The target was an Immunity protein 35 domain-containing protein from Acinetobacter.

Target sequence: MTMSKKEFLRIFEQQEGYAVNEWKSLKKETPPYGQPIITLGKDEEGYFYHTNKEFMKGDEEILIEMGVTDWQIVVLK

Starting antibody Fv, with VH and VL each numbered sequentially: VH: QVQLVQSGAEVKKPGSSVKVSCKASGYTFDLPVIHWVRQAPGQGLEWIGYINAYSGTAEYNQNFKDKATITADESTNTAYMELSSLRSEDTAFYFCARYGRRGAYWGQGTTVTVSS VL: DIQLTQSPSSLSASVGDRVTMSCKSSQSLKYYNFDYNFLAWYQQKPGKAPKLLIYWGTSLASGVPSRFSGSGSGTDFTLTISSLQPEDIATYYCHQLRGPYTFGGGTKLEIK

The predicted pose of the binder on its target:
Amino acid sequence: MTMSKKEFLRIFEQQEGYAVNEWKSLKKETPPYGQPIITLGKDEEGYFYHTNKEFMKGDEEILIEMGVTDWQIVVLK
Amino acid sequence: QVQLVQSGAEVKKPGSSVKVSCKASGYTFDLPVIHWVRQAPGQGLEWIGYINAYSGTAEYNQNFKDKATITADESTNTAYMELSSLRSEDTAFYFCARYGRRGAYWGQGTTVTVSS
Amino acid sequence: DIQLTQSPSSLSASVGDRVTMSCKSSQSLKYYNFDYNFLAWYQQKPGKAPKLLIYWGTSLASGVPSRFSGSGSGTDFTLTISSLQPEDIATYYCHQLRGPYTFGGGTKLEIK
Repeated sequence: MTMSKKEFLRIFEQQEGYAVNEWKSLKKETPPYGQPIITLGKDEEGYFYHTNKEFMKGDEEILIEMGVTDWQIVVLK
Repeated sequence: QVQLVQSGAEVKKPGSSVKVSCKASGYTFDLPVIHWVRQAPGQGLEWIGYINAYSGTAEYNQNFKDKATITADESTNTAYMELSSLRSEDTAFYFCARYGRRGAYWGQGTTVTVSS
Repeated sequence: DIQLTQSPSSLSASVGDRVTMSCKSSQSLKYYNFDYNFLAWYQQKPGKAPKLLIYWGTSLASGVPSRFSGSGSGTDFTLTISSLQPEDIATYYCHQLRGPYTFGGGTKLEIK
């Protein structure tokens, strides 16, 4: 059973020590280099997220192949 | 489920070109990176390059930069690889592949035979 | 470019044997953001597309028998078959996913 995007994001907001920020499209906008980011993706198993310690040059294709579609900067609560 | 379906076998003369297609279905072509891989008879797997359908950018193994041209058509969920100036050593099985977070999807392969 | 060296190039073993094969990378395949490695193991039988066995160095792909396992980190990786079966006759490739996406030369496995 695959959780909806809305339900997944609600759980993410409740479980993380980060403030929720606006998700930006990886297809449309490259994250700032050298900053921690949170990435959101979807695969055959459902939605997933990762906290990335630093976004570095060359990571774009890695994240794309992992199924990442969206990102936001890390904002600590 | 993602499925990659390649165009059929090709028999070509030296000096000509061939264009192999790889159509994705079951999952949107929003999986933007399609790889191409060659295997000559009795030999190992050799990475040719990829197309990033988001950017339209292709990257190549340096051994194939003057041989292969990789493109994609997002509207039809199809990637293409064109091989130019064919020689007999280009005779091989050619695969397309899509890598993912938990797995990989491979086309069934396309035999290209180059003979006089 | 990242070079992958597989050894041995060929291997002969009996049904039931524990089989190991090596893949060594010229550069670290460890991803600095997560604790996993950009290395996959593939099984290929003649005339067929490669079949994914192990992804990210150690994770078993869906539908792959549990006798297969991957180990190692950084530059040194091992594929193990704990009890060789007749259907495991194949050539095995390691494949790095850091870019530019090279393959090892393969290990051809035969059964005595």

All structures and binding outcomes described here were computed, and none was measured in an assay.

## Candidate 1

The replacement was Y to R at VH position 105, in CDR-H3, where the tyrosine grazed target E44. Judged against the starting sequence, it conferred essentially no change in predicted binding and was not kept. Despite its complementary charge, the arginine made no stable contact. VL Y31 and Y101 also lost contact with target I62 and E65, respectively, at no evident cost.

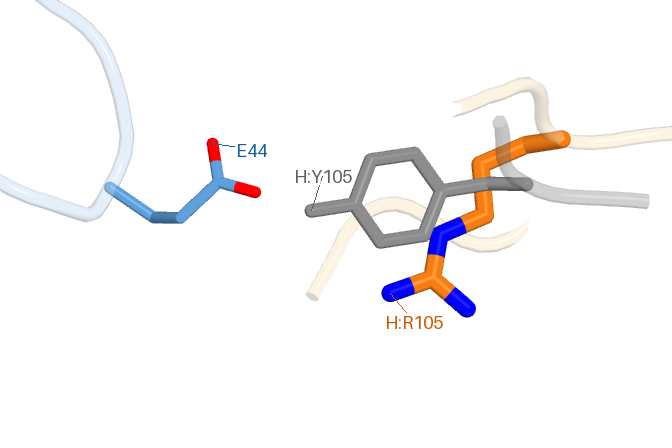
Y to R at VH position 105 near target E44, with the old side chain in gray, the new one in orange and the target in blue. In every panel, a dashed line is a polar contact in that particular model; the text goes by what most predictions agree on, which may be fewer bonds.

## Candidate 2

Two replacements were combined: L to W at VH position 31 (CDR-H1) and R to S at VH position 101 (CDR-H3). The leucine lightly touched target I64, while the arginine formed a salt bridge with target D43 and lay against F48 and M66. The pair was a setback for predicted binding and was discarded. The complex could not be modelled reliably. Losing the arginine contacts was a plausible cause, but neither replacement was tested alone.

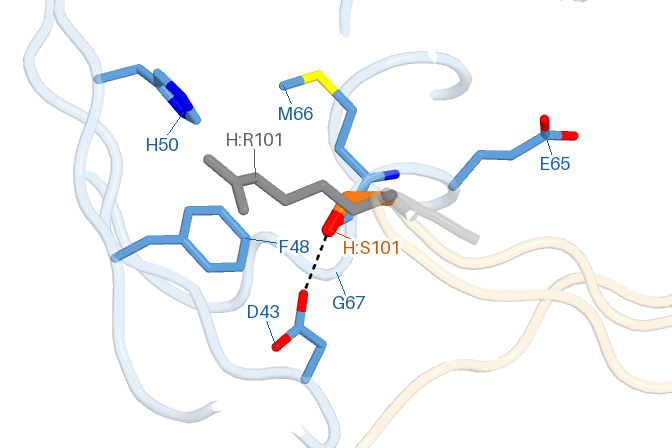
R to S at VH position 101, with target D43, F48, H50 and M66.

## Candidate 3

Y to F at VH position 50 altered a CDR-H2 residue in marginal contact with target E61. This variant was predicted to engage the target more strongly and became the parent sequence. The phenylalanine packed against E61, and VH R101 gained packing with target D43, although VL Y101 lost its contacts with target E65. Removing the hydroxyl may have let the surfaces settle together more comfortably.

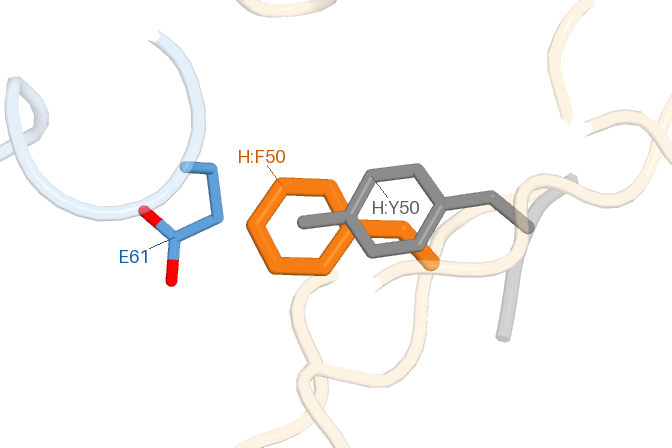
Y to F at VH position 50, with target E61.

## Candidate 4

Y to F at VL position 31 removed the hydroxyl from a CDR-L1 ring resting against target D59. Predicted binding was flat, and the tyrosine stayed. The phenylalanine contacted target D59, I62 and L63. Elsewhere, new contacts with target E65 and M66 may have been offset by VH V33 and Y54 parting from target I64.

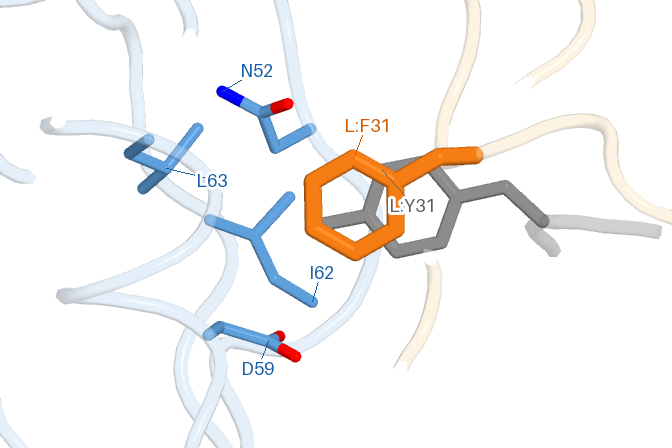
Y to F at VL position 31, with target N52, D59, I62 and L63.

## Candidate 5

K to Y at VL position 30 replaced a CDR-L1 lysine that had no persistent partner on the target. Relative to the parent sequence, it conferred improved predicted binding and was carried forward. The tyrosine only brushed target K53, but VL N33 traded its packing against target N52 for hydrogen bonds to the K53 backbone and D59, plus packing against E54. The benefit may have come from repositioning the loop or from removing a positive charge near K53.

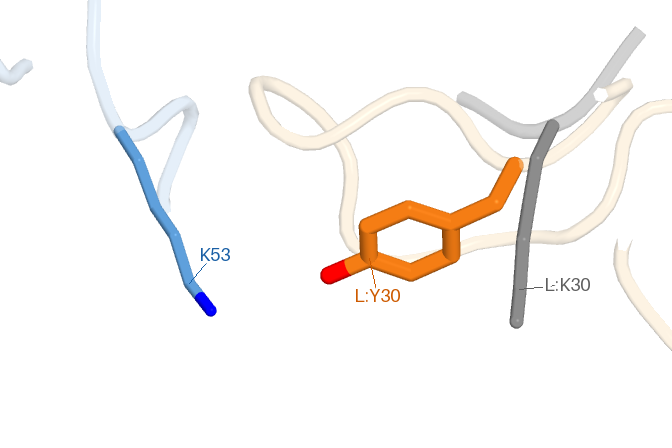
K to Y at VL position 30, with target K53.

## Candidate 6

P to Y at VH position 32 replaced a CDR-H1 proline that lacked stable contact with the target. Introduced into the parent sequence, it was an improvement for predicted binding and was retained. The tyrosine hydrogen-bonded to the backbone of target K42 and lay against G67, where the absence of a side chain can leave room for a ring. VH V2 and R98 engaged target E44, and VH L31 reached target T69. These gains probably outweighed the contacts lost with target E61 and I64.

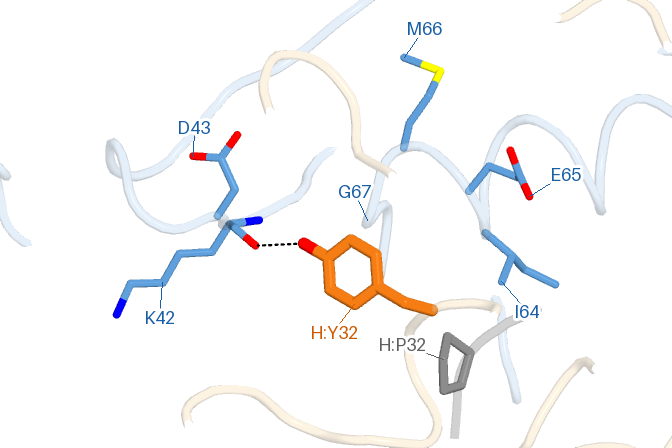
P to Y at VH position 32, with target K42, D43 and I64 through G67.

## Candidate 7

The replacement was Y to H at VH position 105, where the tyrosine now packed against target E44 and hydrogen-bonded to it. The variant was predicted to engage the target about as strongly as the parent sequence, which was kept. Histidine preserved both interactions, suggesting that a smaller polar ring could do the same job.

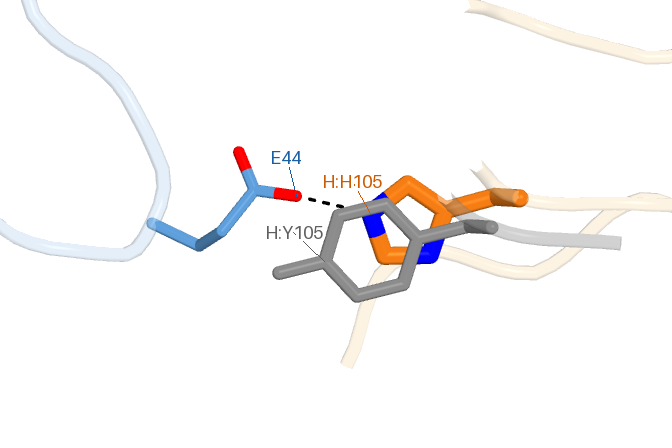
Y to H at VH position 105, with target E44.

## Candidate 8

Y to F at VH position 54 changed a CDR-H2 ring that leaned on target K27. Computed binding stayed level, and the replacement was not adopted. The phenylalanine made only a glancing contact with K27, so the original packing probably contributed little.

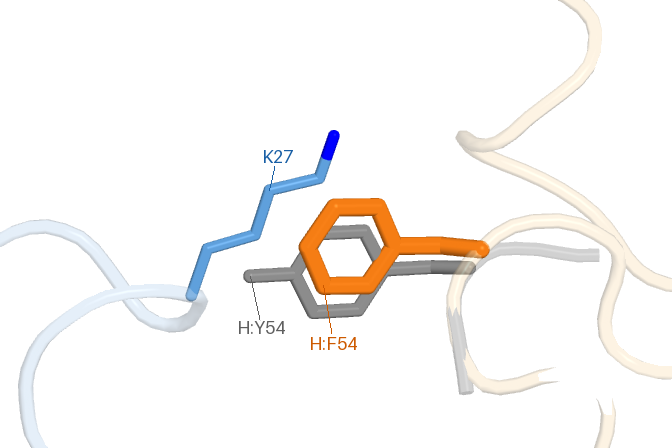
Y to F at VH position 54, with target K27.

## Candidate 9

S to G at VL position 62 removed a CDR-L2 side chain that just reached target E45. Compared with the parent sequence, it conferred no appreciable change in predicted binding, and the serine remained. Glycine had no lasting contact with the target, consistent with a peripheral position that had little to lose.

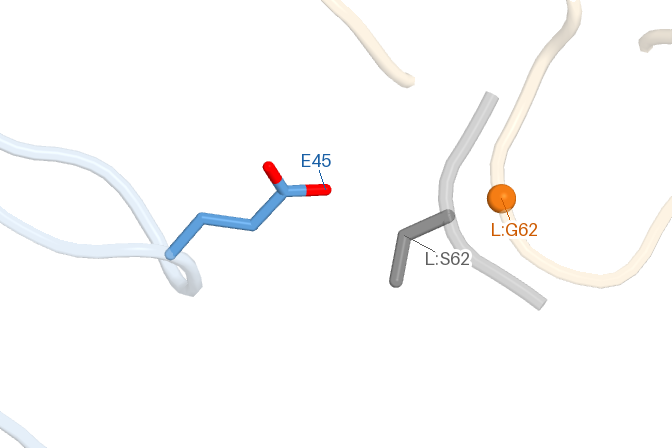
S to G at VL position 62, with target E45.

## Candidate 10

N to I at VH position 52 replaced a CDR-H2 asparagine that skimmed target I64. This was a neutral change for modelled binding and was not carried forward. The isoleucine and VH V33 both packed against I64, while VH R102 lost its packing with target D43. The hydrophobic gain and that loss may have cancelled.

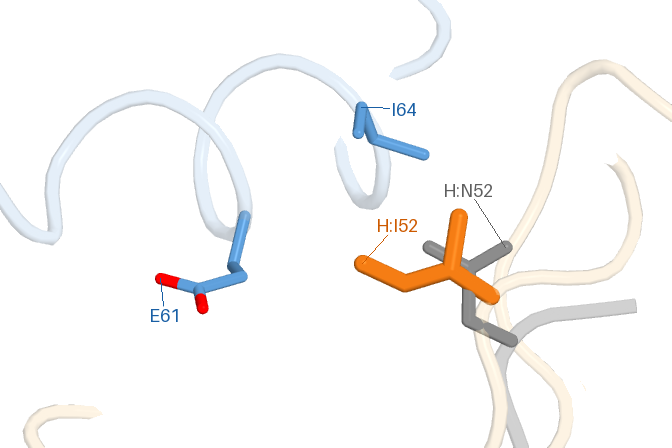
N to I at VH position 52, with target E61 and I64.

## Candidate 11

Y to Q at VL position 36 replaced a CDR-L1 ring that lay against target H50. The variant was predicted to engage the target less strongly than the parent sequence and was dropped. Glutamine scarcely reached H50, although VL W56 gained contact with target M66. A flexible amide probably could not supply the broad, flat surface that tyrosine offered the histidine.

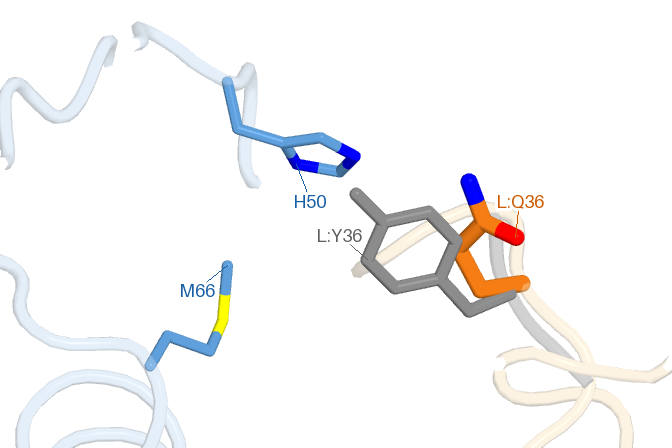
Y to Q at VL position 36, with target H50 and M66.

## Candidate 12

The replacement was Y to H at VL position 31, whose tyrosine now hydrogen-bonded to target D59 and packed against D59 and I62. Predicted binding was down, so the parent sequence stood. Histidine kept the hydrogen bond but not the packing, and the salt bridge between VL D35 and target K53 disappeared. Since phenylalanine had been tolerated here, packing by the larger, less polar ring seemed to matter more than hydrogen bonding.

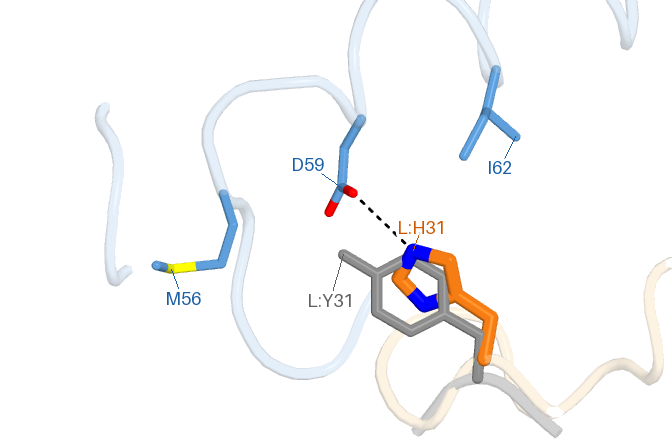
Y to H at VL position 31, with target M56, D59 and I62.

## Candidate 13

F to G at VH position 50 was combined with Y to F at VH position 105. By this stage VH F50 had no consistent target contact, whereas VH Y105 still packed against and hydrogen-bonded to target E44. Judged against the parent sequence, the pair conferred improved predicted binding, and both replacements were adopted.

The glycine also lacked stable contact, and the new phenylalanine kept only the packing against E44. Elsewhere, VL F34 gained packing with target N52, and VL Y101 hydrogen-bonded to target E65. A small adjustment between VH and VL was one possible explanation, but the contribution of each replacement could not be separated.

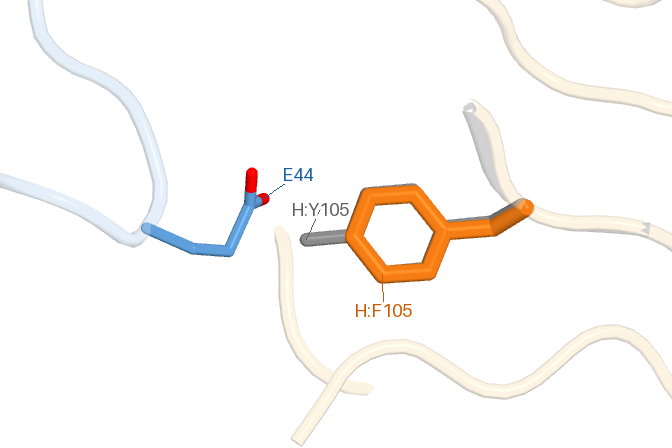
Y to F at VH position 105, with target E44.

## Candidate 14

G to P at VH position 100 altered a CDR-H3 glycine in faint contact with target E65 and M66. It was a large setback for predicted binding and was rejected. The proline made no stable contact, VH R101 lost its main-chain hydrogen bond with target M66, and VH R102 lost packing with target D43. Proline restricts the backbone, and it probably distorted the loop that presented both arginines. Relief of the like-charge pairing between VH E59 and target E61 did not compensate.

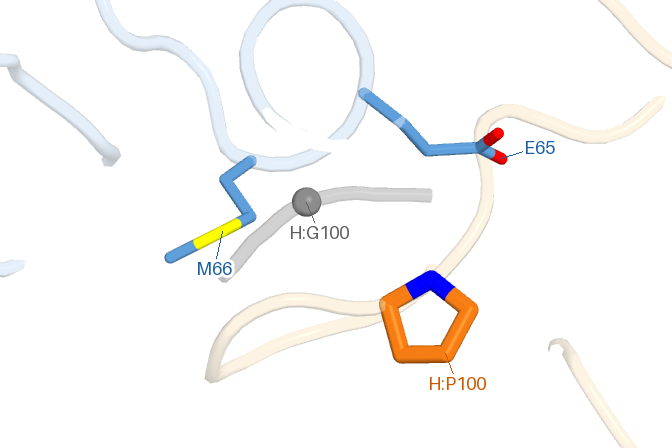
G to P at VH position 100, with target E65 and M66.

## Candidate 15

Y to A at VH position 54 removed the ring that rested on target K27. The variant was expected to engage the target about as strongly as the parent sequence and was not kept. Alanine hardly touched K27. Together with the phenylalanine result, this suggested that neither the hydroxyl nor the ring was needed.

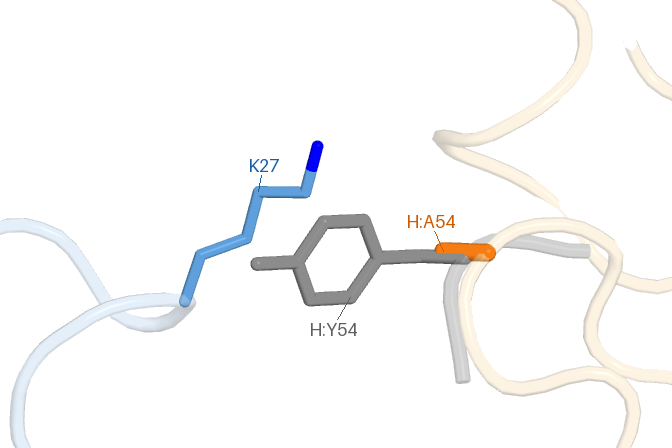
Y to A at VH position 54, with target K27.

## Candidate 16

F to E at VL position 34 replaced a CDR-L1 residue that sat among target N52, D59, I62, L63 and M66 and hydrogen-bonded through its backbone to target H50. Predicted binding was sharply down, and the phenylalanine was retained. Glutamate packed against and hydrogen-bonded to H50 and N52 but lost the hydrophobic contacts. VH R101 and R102 also lost hydrogen bonds to the target backbone. The likely cause was a charged group taking the place of a ring in a largely nonpolar pocket beside acidic D59.

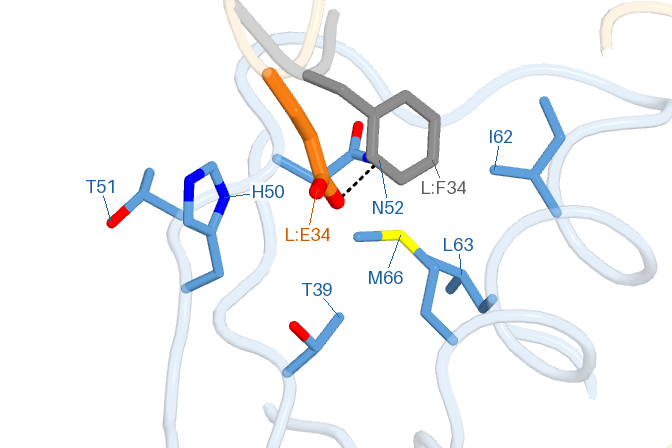
F to E at VL position 34, with target H50, N52, I62, L63 and M66.

## Final design and target preferences

Candidate 13 was the best design, with far better predicted binding than the start. It carried P to Y at VH position 32, Y to G (by way of F) at VH position 50, Y to F at VH position 105 and K to Y at VL position 30. Its interface was modelled with confidence.

Final sequence: VH: QVQLVQSGAEVKKPGSSVKVSCKASGYTFDLYVIHWVRQAPGQGLEWIGGINAYSGTAEYNQNFKDKATITADESTNTAYMELSSLRSEDTAFYFCARYGRRGAFWGQGTTVTVSS VL: DIQLTQSPSSLSASVGDRVTMSCKSSQSLYYYNFDYNFLAWYQQKPGKAPKLLIYWGTSLASGVPSRFSGSGSGTDFTLTISSLQPEDIATYYCHQLRGPYTFGGGTKLEIK

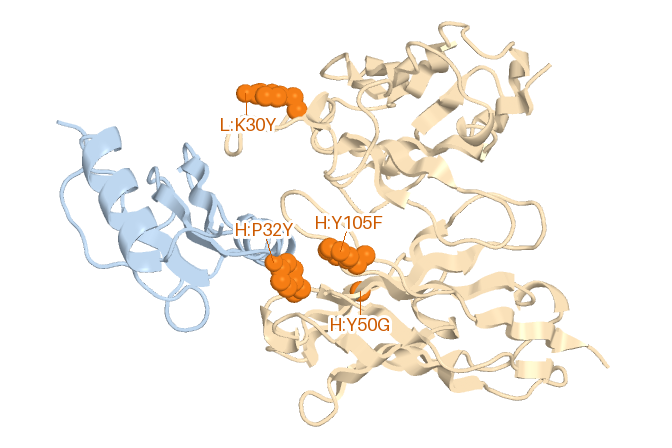
The whole final complex, with the target in pale blue, the binder in pale orange and side chains that differ from the start as orange spheres.

The predictions favored an aromatic CDR-L1, with VL F34 against target I62, L63 and M66, tyrosine or phenylalanine at VL position 31 beside target D59 and I62, and VL Y36 against target H50. Tyrosine was preferred to lysine at VL position 30. In VH, they favored Y32 reaching the backbone of target K42, and a flexible G100 next to the CDR-H3 arginines. In the final model, VH R101 lay against target F48 and M66, VH R98 and R102 paired with the acidic target stretch from D43 to E45, and VH H35 and VL Y101 hydrogen-bonded to target E65.

VH positions 52, 54 and 105 and VL position 62 tolerated the replacements tried, while VH G50 and F105 were supported only as a pair. The predictions argued against an acidic side chain at VL position 34, smaller polar residues at VL positions 31 and 36, proline at VH position 100, and the combination of VH W31 with VH S101.